Substitutions in a minibinder against a CopG family protein

The target was a ribbon-helix-helix protein of the CopG family, from Nitrososphaerota.

Target sequence: MPSSYNLPEIVKKEIDELVKSGYYSSKSDVVKDALRYMLSNKKNLRLAAAVGLYKKGEVTLGKAAEIADVSILEFKERLKEYGIKRIIEAESASKMDSAIEKIKSRYG

Starting binder sequence: SELVDELKLASYAAGILYGPAGRAILARFEDLERRAKEAGEPPDLDEMIDILAAVVEVIRANQ

Computed backbone of the complex, before any changes:
């Protein structure tokens, strides 16, 4: 079965049509507007981007907070919450497995 | 450069939010950026559009 549904080519055609119709003056303007719209309207995207850049060492903590549009203190809390959430999820899975084993050993 | 900065943000977001598919998108952007820097040229617009389309695809797939 073909996965020939080529969304990049469809997107490129849409960009070309927007420029041809005169709605945009260049392909660059279309792409820039699409990205800005996405990042402005999806706050979780901006926060995720800032976290990713910071963890990769691409930006300082202060720059990451600026990208996320939050204070440095709030960004630090978001990093801790993100990390704590992942640790808690791992512990919960481990605790569930241990609880199941204890139940099995009592009634098994 | 504004365009590249915005695409960088979207690509890093994808890498955080969308698992292996998102990490693949981020890898594509990092490779594009590296090649552009090595060539001393701005990143290729068509390749940037390909990455944008991939970001759009993964967002749609995860709605």

Every structure and outcome here was computed, and none was confirmed by experiment.

1. In simulations of the complex, the V55A variant was predicted to bind far less favorably than its parent, the starting binder. V55, in the binder's third helix, had rested against the target's M38. With alanine there was no reliable pose to inspect, but losing two methyl groups plausibly left that hydrophobic contact underfilled.

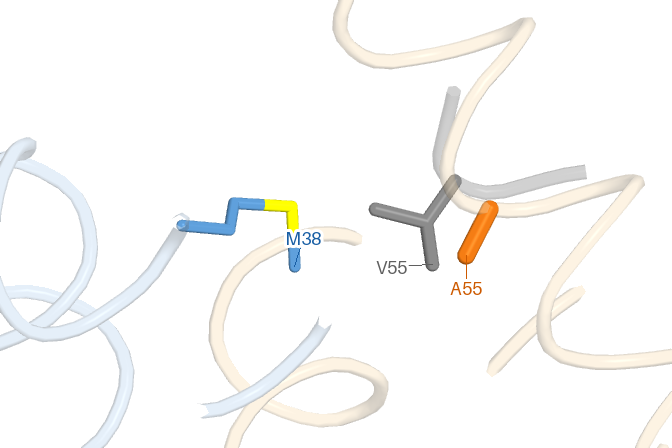
V55A beside target M38, with the old side chain in gray, the new one in orange and the target's residues in blue. Only one of the repeated predictions is pictured each time, with dashes for its possible hydrogen bonds; some don't hold up in repeat predictions, and the text doesn't count them.

2. With R60V, the binder was predicted to engage the target about as before. Neither arginine nor valine made a lasting target contact from this spot near the end of helix 3. Elsewhere, the salt bridge from binder E2 to target K32 disappeared at no evident cost. The parent was retained.

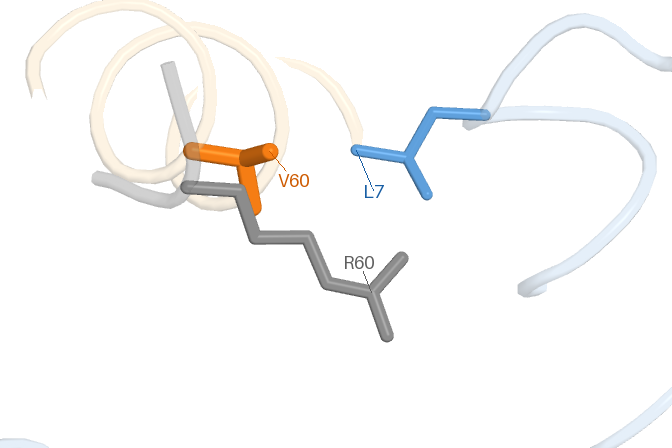
R60V with target L7.

3. We assessed I59L next, and its predicted binding was weaker than the parent's. I59, in helix 3, had lain against the target's M38 and L45, whereas the variant could not be placed with confidence. Leucine is just as large and about as hydrophobic, so the position of the side chain's branch may have mattered.

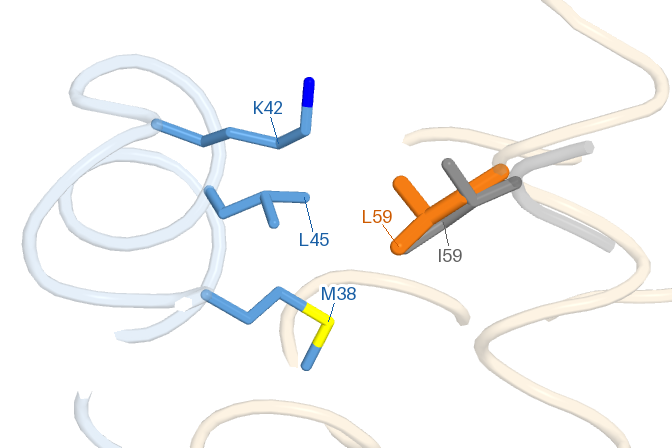
I59L with target M38, K42 and L45.

4. Benchmarked against the parent, E2I ranked lower for predicted binding. E2, in the binder's N-terminal loop, had formed salt bridges with the target's K32 and R36. The variant's pose was uncertain, but an uncharged isoleucine would presumably have been a poor partner for that basic patch.

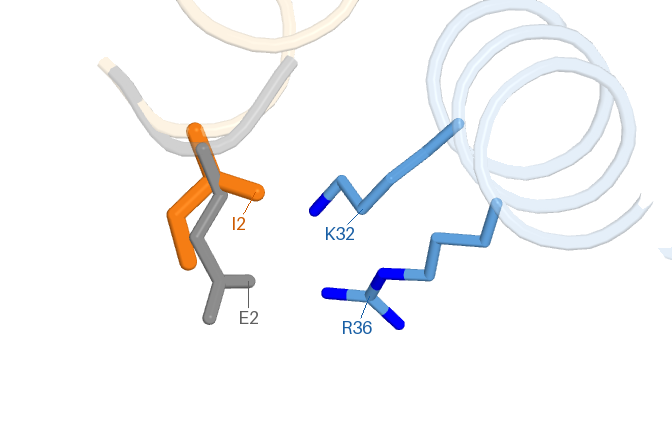
E2I with target K32 and R36.

5. In the modelled complex, I16E bound far more favorably than the parent. I16, in helix 1, had contacted the target's A48, G52 and Y82. Glutamate kept the first two, gave up Y82, and reached target K55, with which it formed a salt bridge. The gain likely came from a side chain whose stem could still lie along the target helix while its tip met a positive charge. This design became the parent.

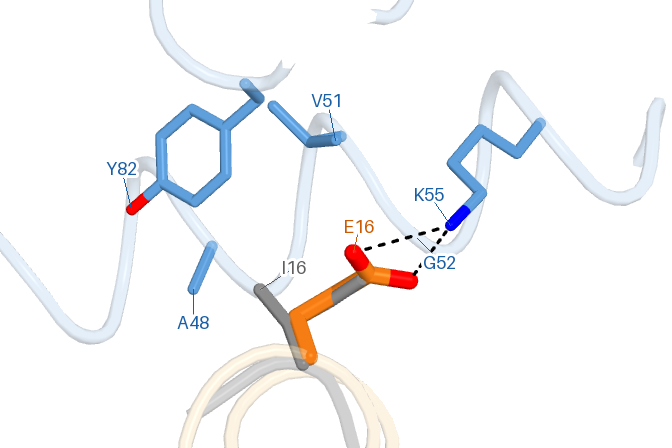
I16E with target A48, V51, G52, K55 and Y82.

6. Given V55I, the binder was expected to hold the target much as the new parent did. Isoleucine met the target's M38 just as valine had, while binder E6 lost touch with target L39. Together with the alanine result, this suggested that the position needed about a valine's worth of bulk and gained nothing from one more carbon. Valine stayed.

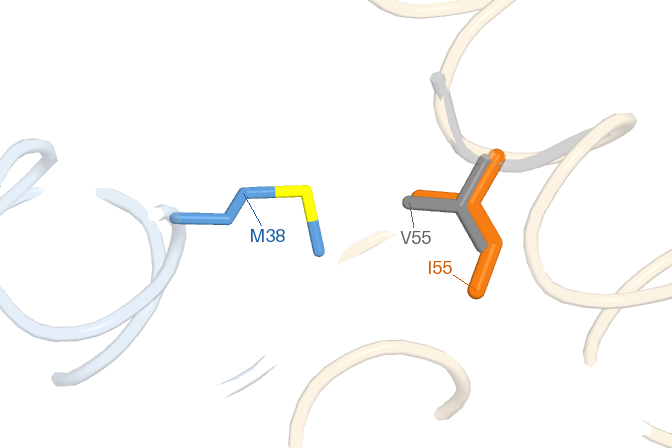
V55I with target M38.

7. For K8H, the computed binding was much weaker than the parent's. K8, in helix 1, had made a salt bridge with the target's E58. Histidine, shorter and mostly neutral, lay against target L53 instead. Binder L17 picked up target Y82, but that apparently could not make up for the missing charge pair.

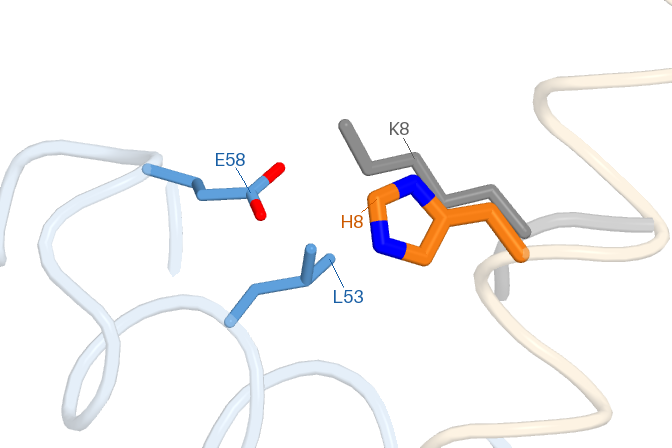
K8H with target L53 and E58.

8. Set against the parent, A13E ranked far lower for predicted binding. A13, in helix 1, had been tucked against the target's L45 and A49. No dependable pose emerged for the variant, but a larger, charged side chain would probably have been both crowded and poorly solvated in that nonpolar spot.

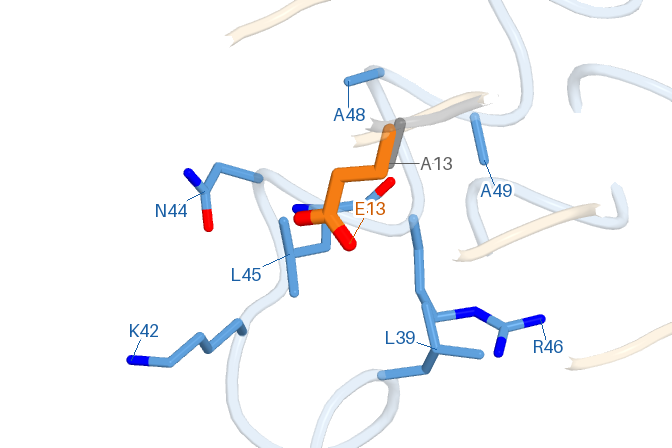
A13E laid onto the parent's pose, with target L39, K42, N44, L45, R46, A48 and A49.

9. In simulation, D46K was predicted to bind less favorably than the parent. D46, in helix 3, had only grazed the target's K12, and lysine found no stable partner, although binder L45 gained a contact with target S28. The direct contacts explained little. Reversing the charge near K12 may have turned a mild attraction into repulsion.

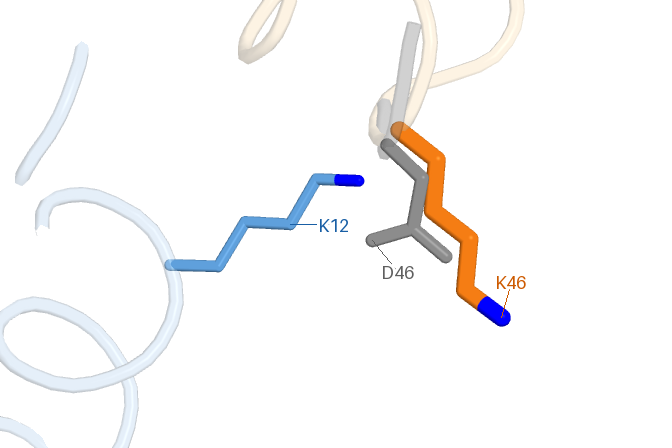
D46K with target K12.

10. Carrying A13P, the binder was predicted to engage the target far less readily. Alanine had fitted against the target's L45 and A49, while the proline variant had no trustworthy pose. Proline lacks the backbone amide hydrogen that a helix relies on, so it may have distorted helix 1 as well as fitting the site badly.

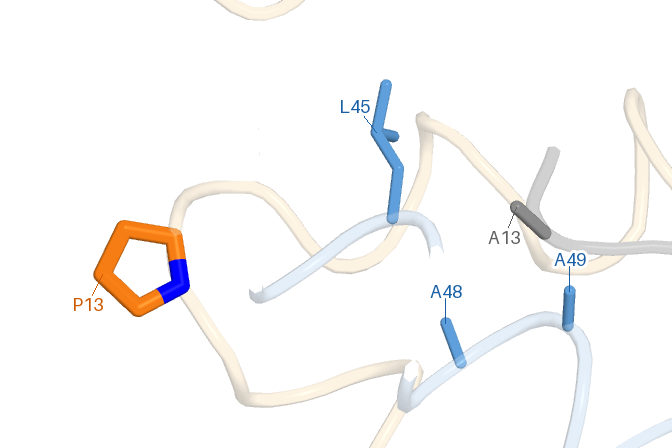
A13P laid onto the parent's pose, with target L45, A48 and A49.

11. When E6F was assessed, its predicted binding was about as strong as the parent's. E6, in helix 1, had lain across the target's L35, R36 and L39 and formed a salt bridge with R36. Phenylalanine touched all three and added K32, but lost the bridge, and binder I59 left target M38. Extra packing seemed to balance those losses, and the substitution was not kept.

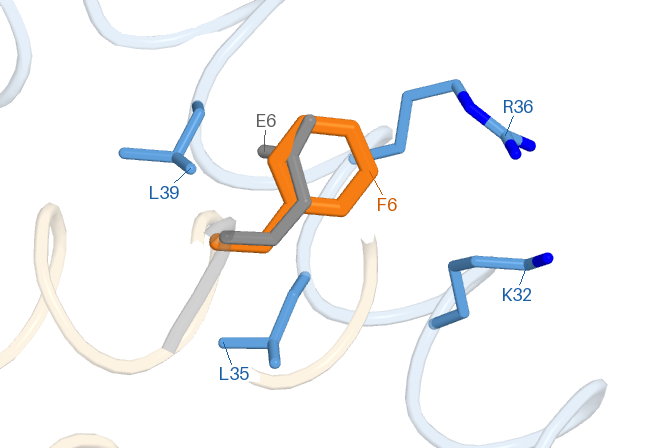
E6F with target K32, L35, R36 and L39.

12. Compared with the parent, L52F ranked far higher for predicted binding. L52, in helix 3, had contacted the target's V31 and L35. Phenylalanine kept both and extended to V11, I15 and A34, apparently filling a hydrophobic pocket that leucine had only partly occupied.

The surroundings shifted too. Binder I49 traded target I15 for K27, binder V56 reached target V11, and binder L45 reached target S28. Meanwhile, binder E2 lost its bridge to target R36 and binder E6 lost target L39. This design, I16E + L52F, became the parent.

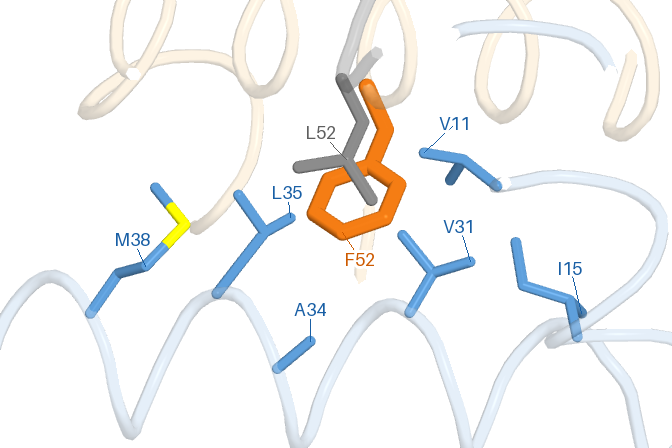
L52F with target V11, I15, V31, A34, L35 and M38.

13. In complex with the target, E16F was computed to bind less favorably than the parent. Glutamate had touched the target's A48 and G52 and paired with K55. The ring kept A48 and reached V51 and Y82, but gave up G52 and the salt bridge, while binder L17 lost target L45. Both hydrophobic residues tried here thus fell short of glutamate, supporting the idea that the charge pair mattered.

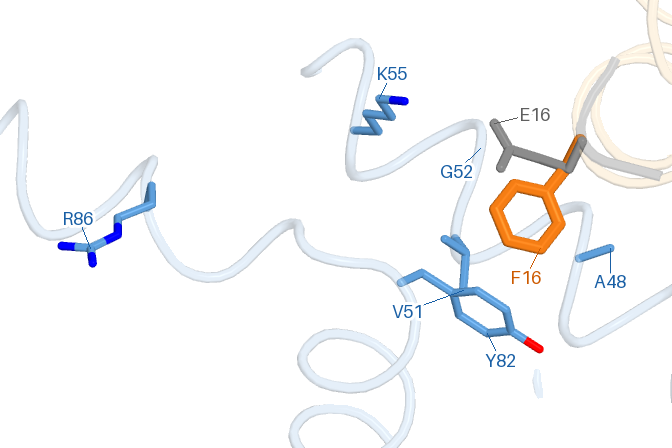
E16F with target A48, V51, G52, K55, Y82 and R86.

14. With A13M, the binder was expected to take up the target less readily. Alanine had contacted the target's L45, A48 and A49, and methionine kept only L45 and A49. Binder L17 also lost target L45, though binder E16 gained packing against target K55. Flexible, nonpolar methionine cost less than glutamate or proline had on the earlier parent, yet all three results suggested little room beyond a methyl group.

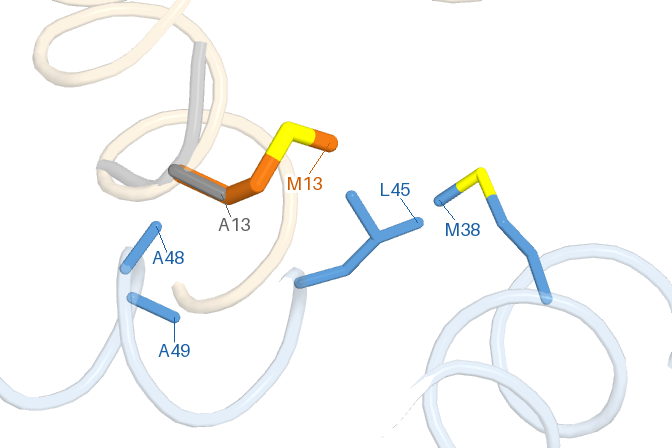
A13M with target M38, L45, A48 and A49.

15. We assessed L45F in the binder's third helix, and its computed binding was weaker than the parent's. Leucine had touched the target's S28, and phenylalanine touched both S28 and K27. However, binder L3 lost target S28, and binder I49 moved from target K27 to V31. At this polar patch, the ring may have displaced its neighbors without finding a pocket to fill.

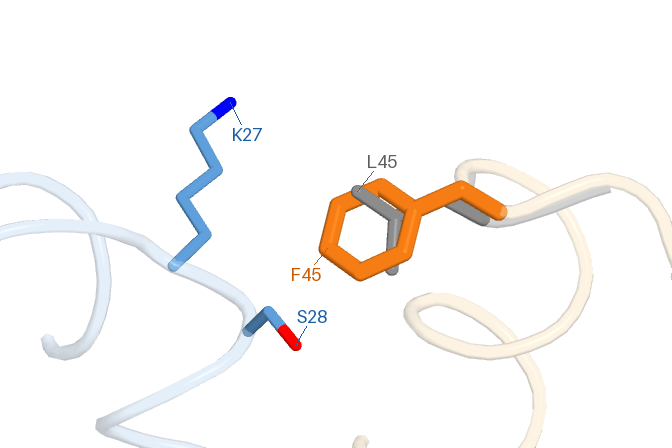
Binder L45F with target K27 and S28.

16. Benchmarked against the parent, E30S ranked about equally for predicted binding. E30, in helix 2, had formed a salt bridge with the target's K56, and serine made no persistent contact. Binder Y12 gained a hydrogen bond to target E58. Either that compensated or the bridge had contributed little, and the parent stood.

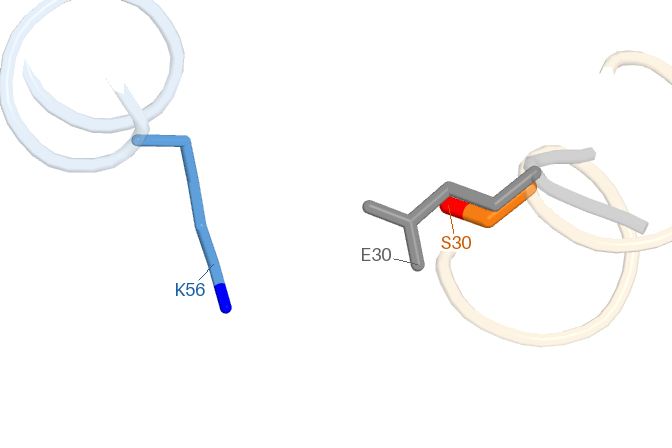
E30S with target K56.

17. In simulations, E57A was predicted to bind about as favorably as the parent. Alanine, like glutamate, lay against the target's L7 and P8 from helix 3, suggesting that the carboxylate was dispensable. Contacts elsewhere came and went with no net benefit: binder E16 gained a salt bridge to target R86, for example, while binder F52 lost target V11. The substitution was not adopted.

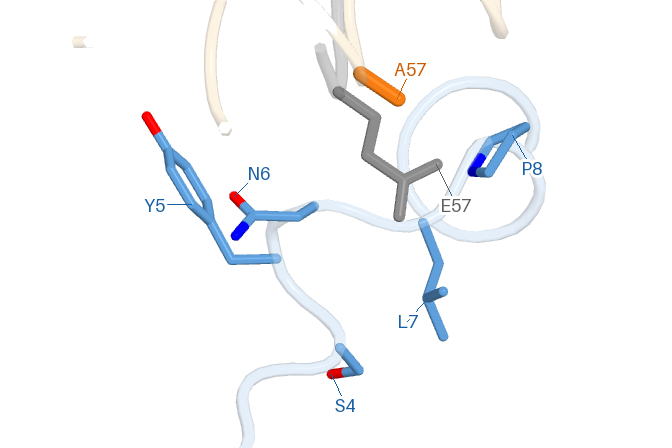
E57A with target S4, Y5, N6, L7 and P8.

18. Bearing E57L, the binder was predicted to engage the target much as before. Leucine kept glutamate's contacts with the target's L7 and P8. Binder E16 again paired with target R86, and binder V56 lost target V11. The position seemed fairly indifferent to size and charge, and glutamate remained.

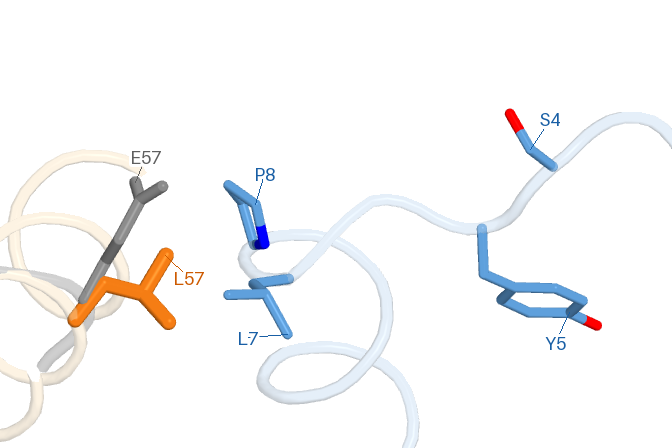
E57L with target S4, Y5, L7 and P8.

19. For S1D, predicted binding was weaker than the parent's. The binder's N-terminal serine had only brushed the target's K32 and R36, and aspartate made no sustained contact despite their opposite charge. The contacts did not explain the decline.

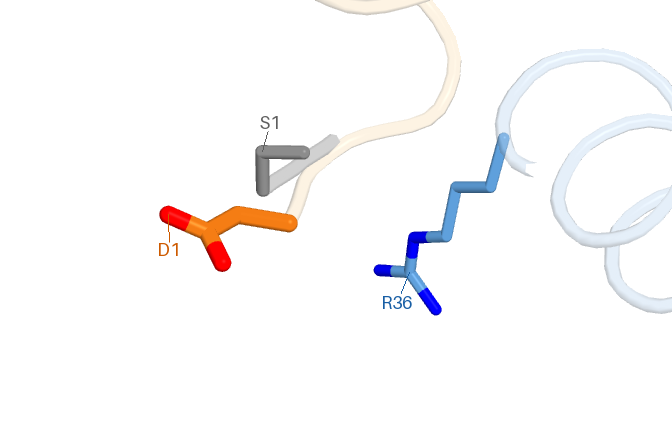
S1D with target R36.

The best design overall was I16E + L52F, which had a confidently modelled interface and was predicted to bind far better than the starting binder.

Final binder sequence: SELVDELKLASYAAGELYGPAGRAILARFEDLERRAKEAGEPPDLDEMIDIFAAVVEVIRANQ

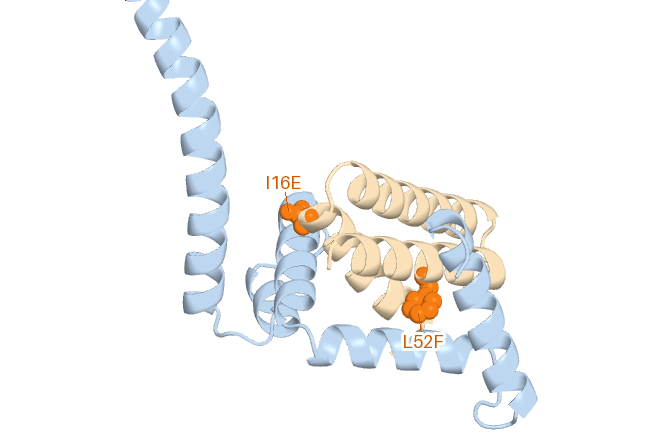
The final complex, with the target in pale blue, the binder in pale orange and the substituted side chains E16 and F52 as orange spheres.

For this target, the predictions favored a close hydrophobic fit bordered by well-placed charges, carried mainly by the binder's first and third helices. In helix 3, they favored an aromatic ring at position 52, in the pocket formed by target V11, I15, V31, A34 and L35. Beside target M38, they favored valine or isoleucine at binder position 55 and isoleucine over leucine at 59. In helix 1, they preferred a small alanine at 13 against target L45, A48 and A49, glutamate at 16 for target K55, and lysine at 8 for target E58. Binder L3, L7, L9, Y12, L17, I49 and A53 supplied further packing but were never varied.

Binder positions 6, 30, 57 and 60 tolerated the substitutions tried. The predictions argued against bulk, charge or proline at binder position 13, shrinking 55, and phenylalanine at 16 or 45. They also disfavored aspartate at 1, isoleucine at 2, histidine at 8, and a positive charge at 46, near the target's K12.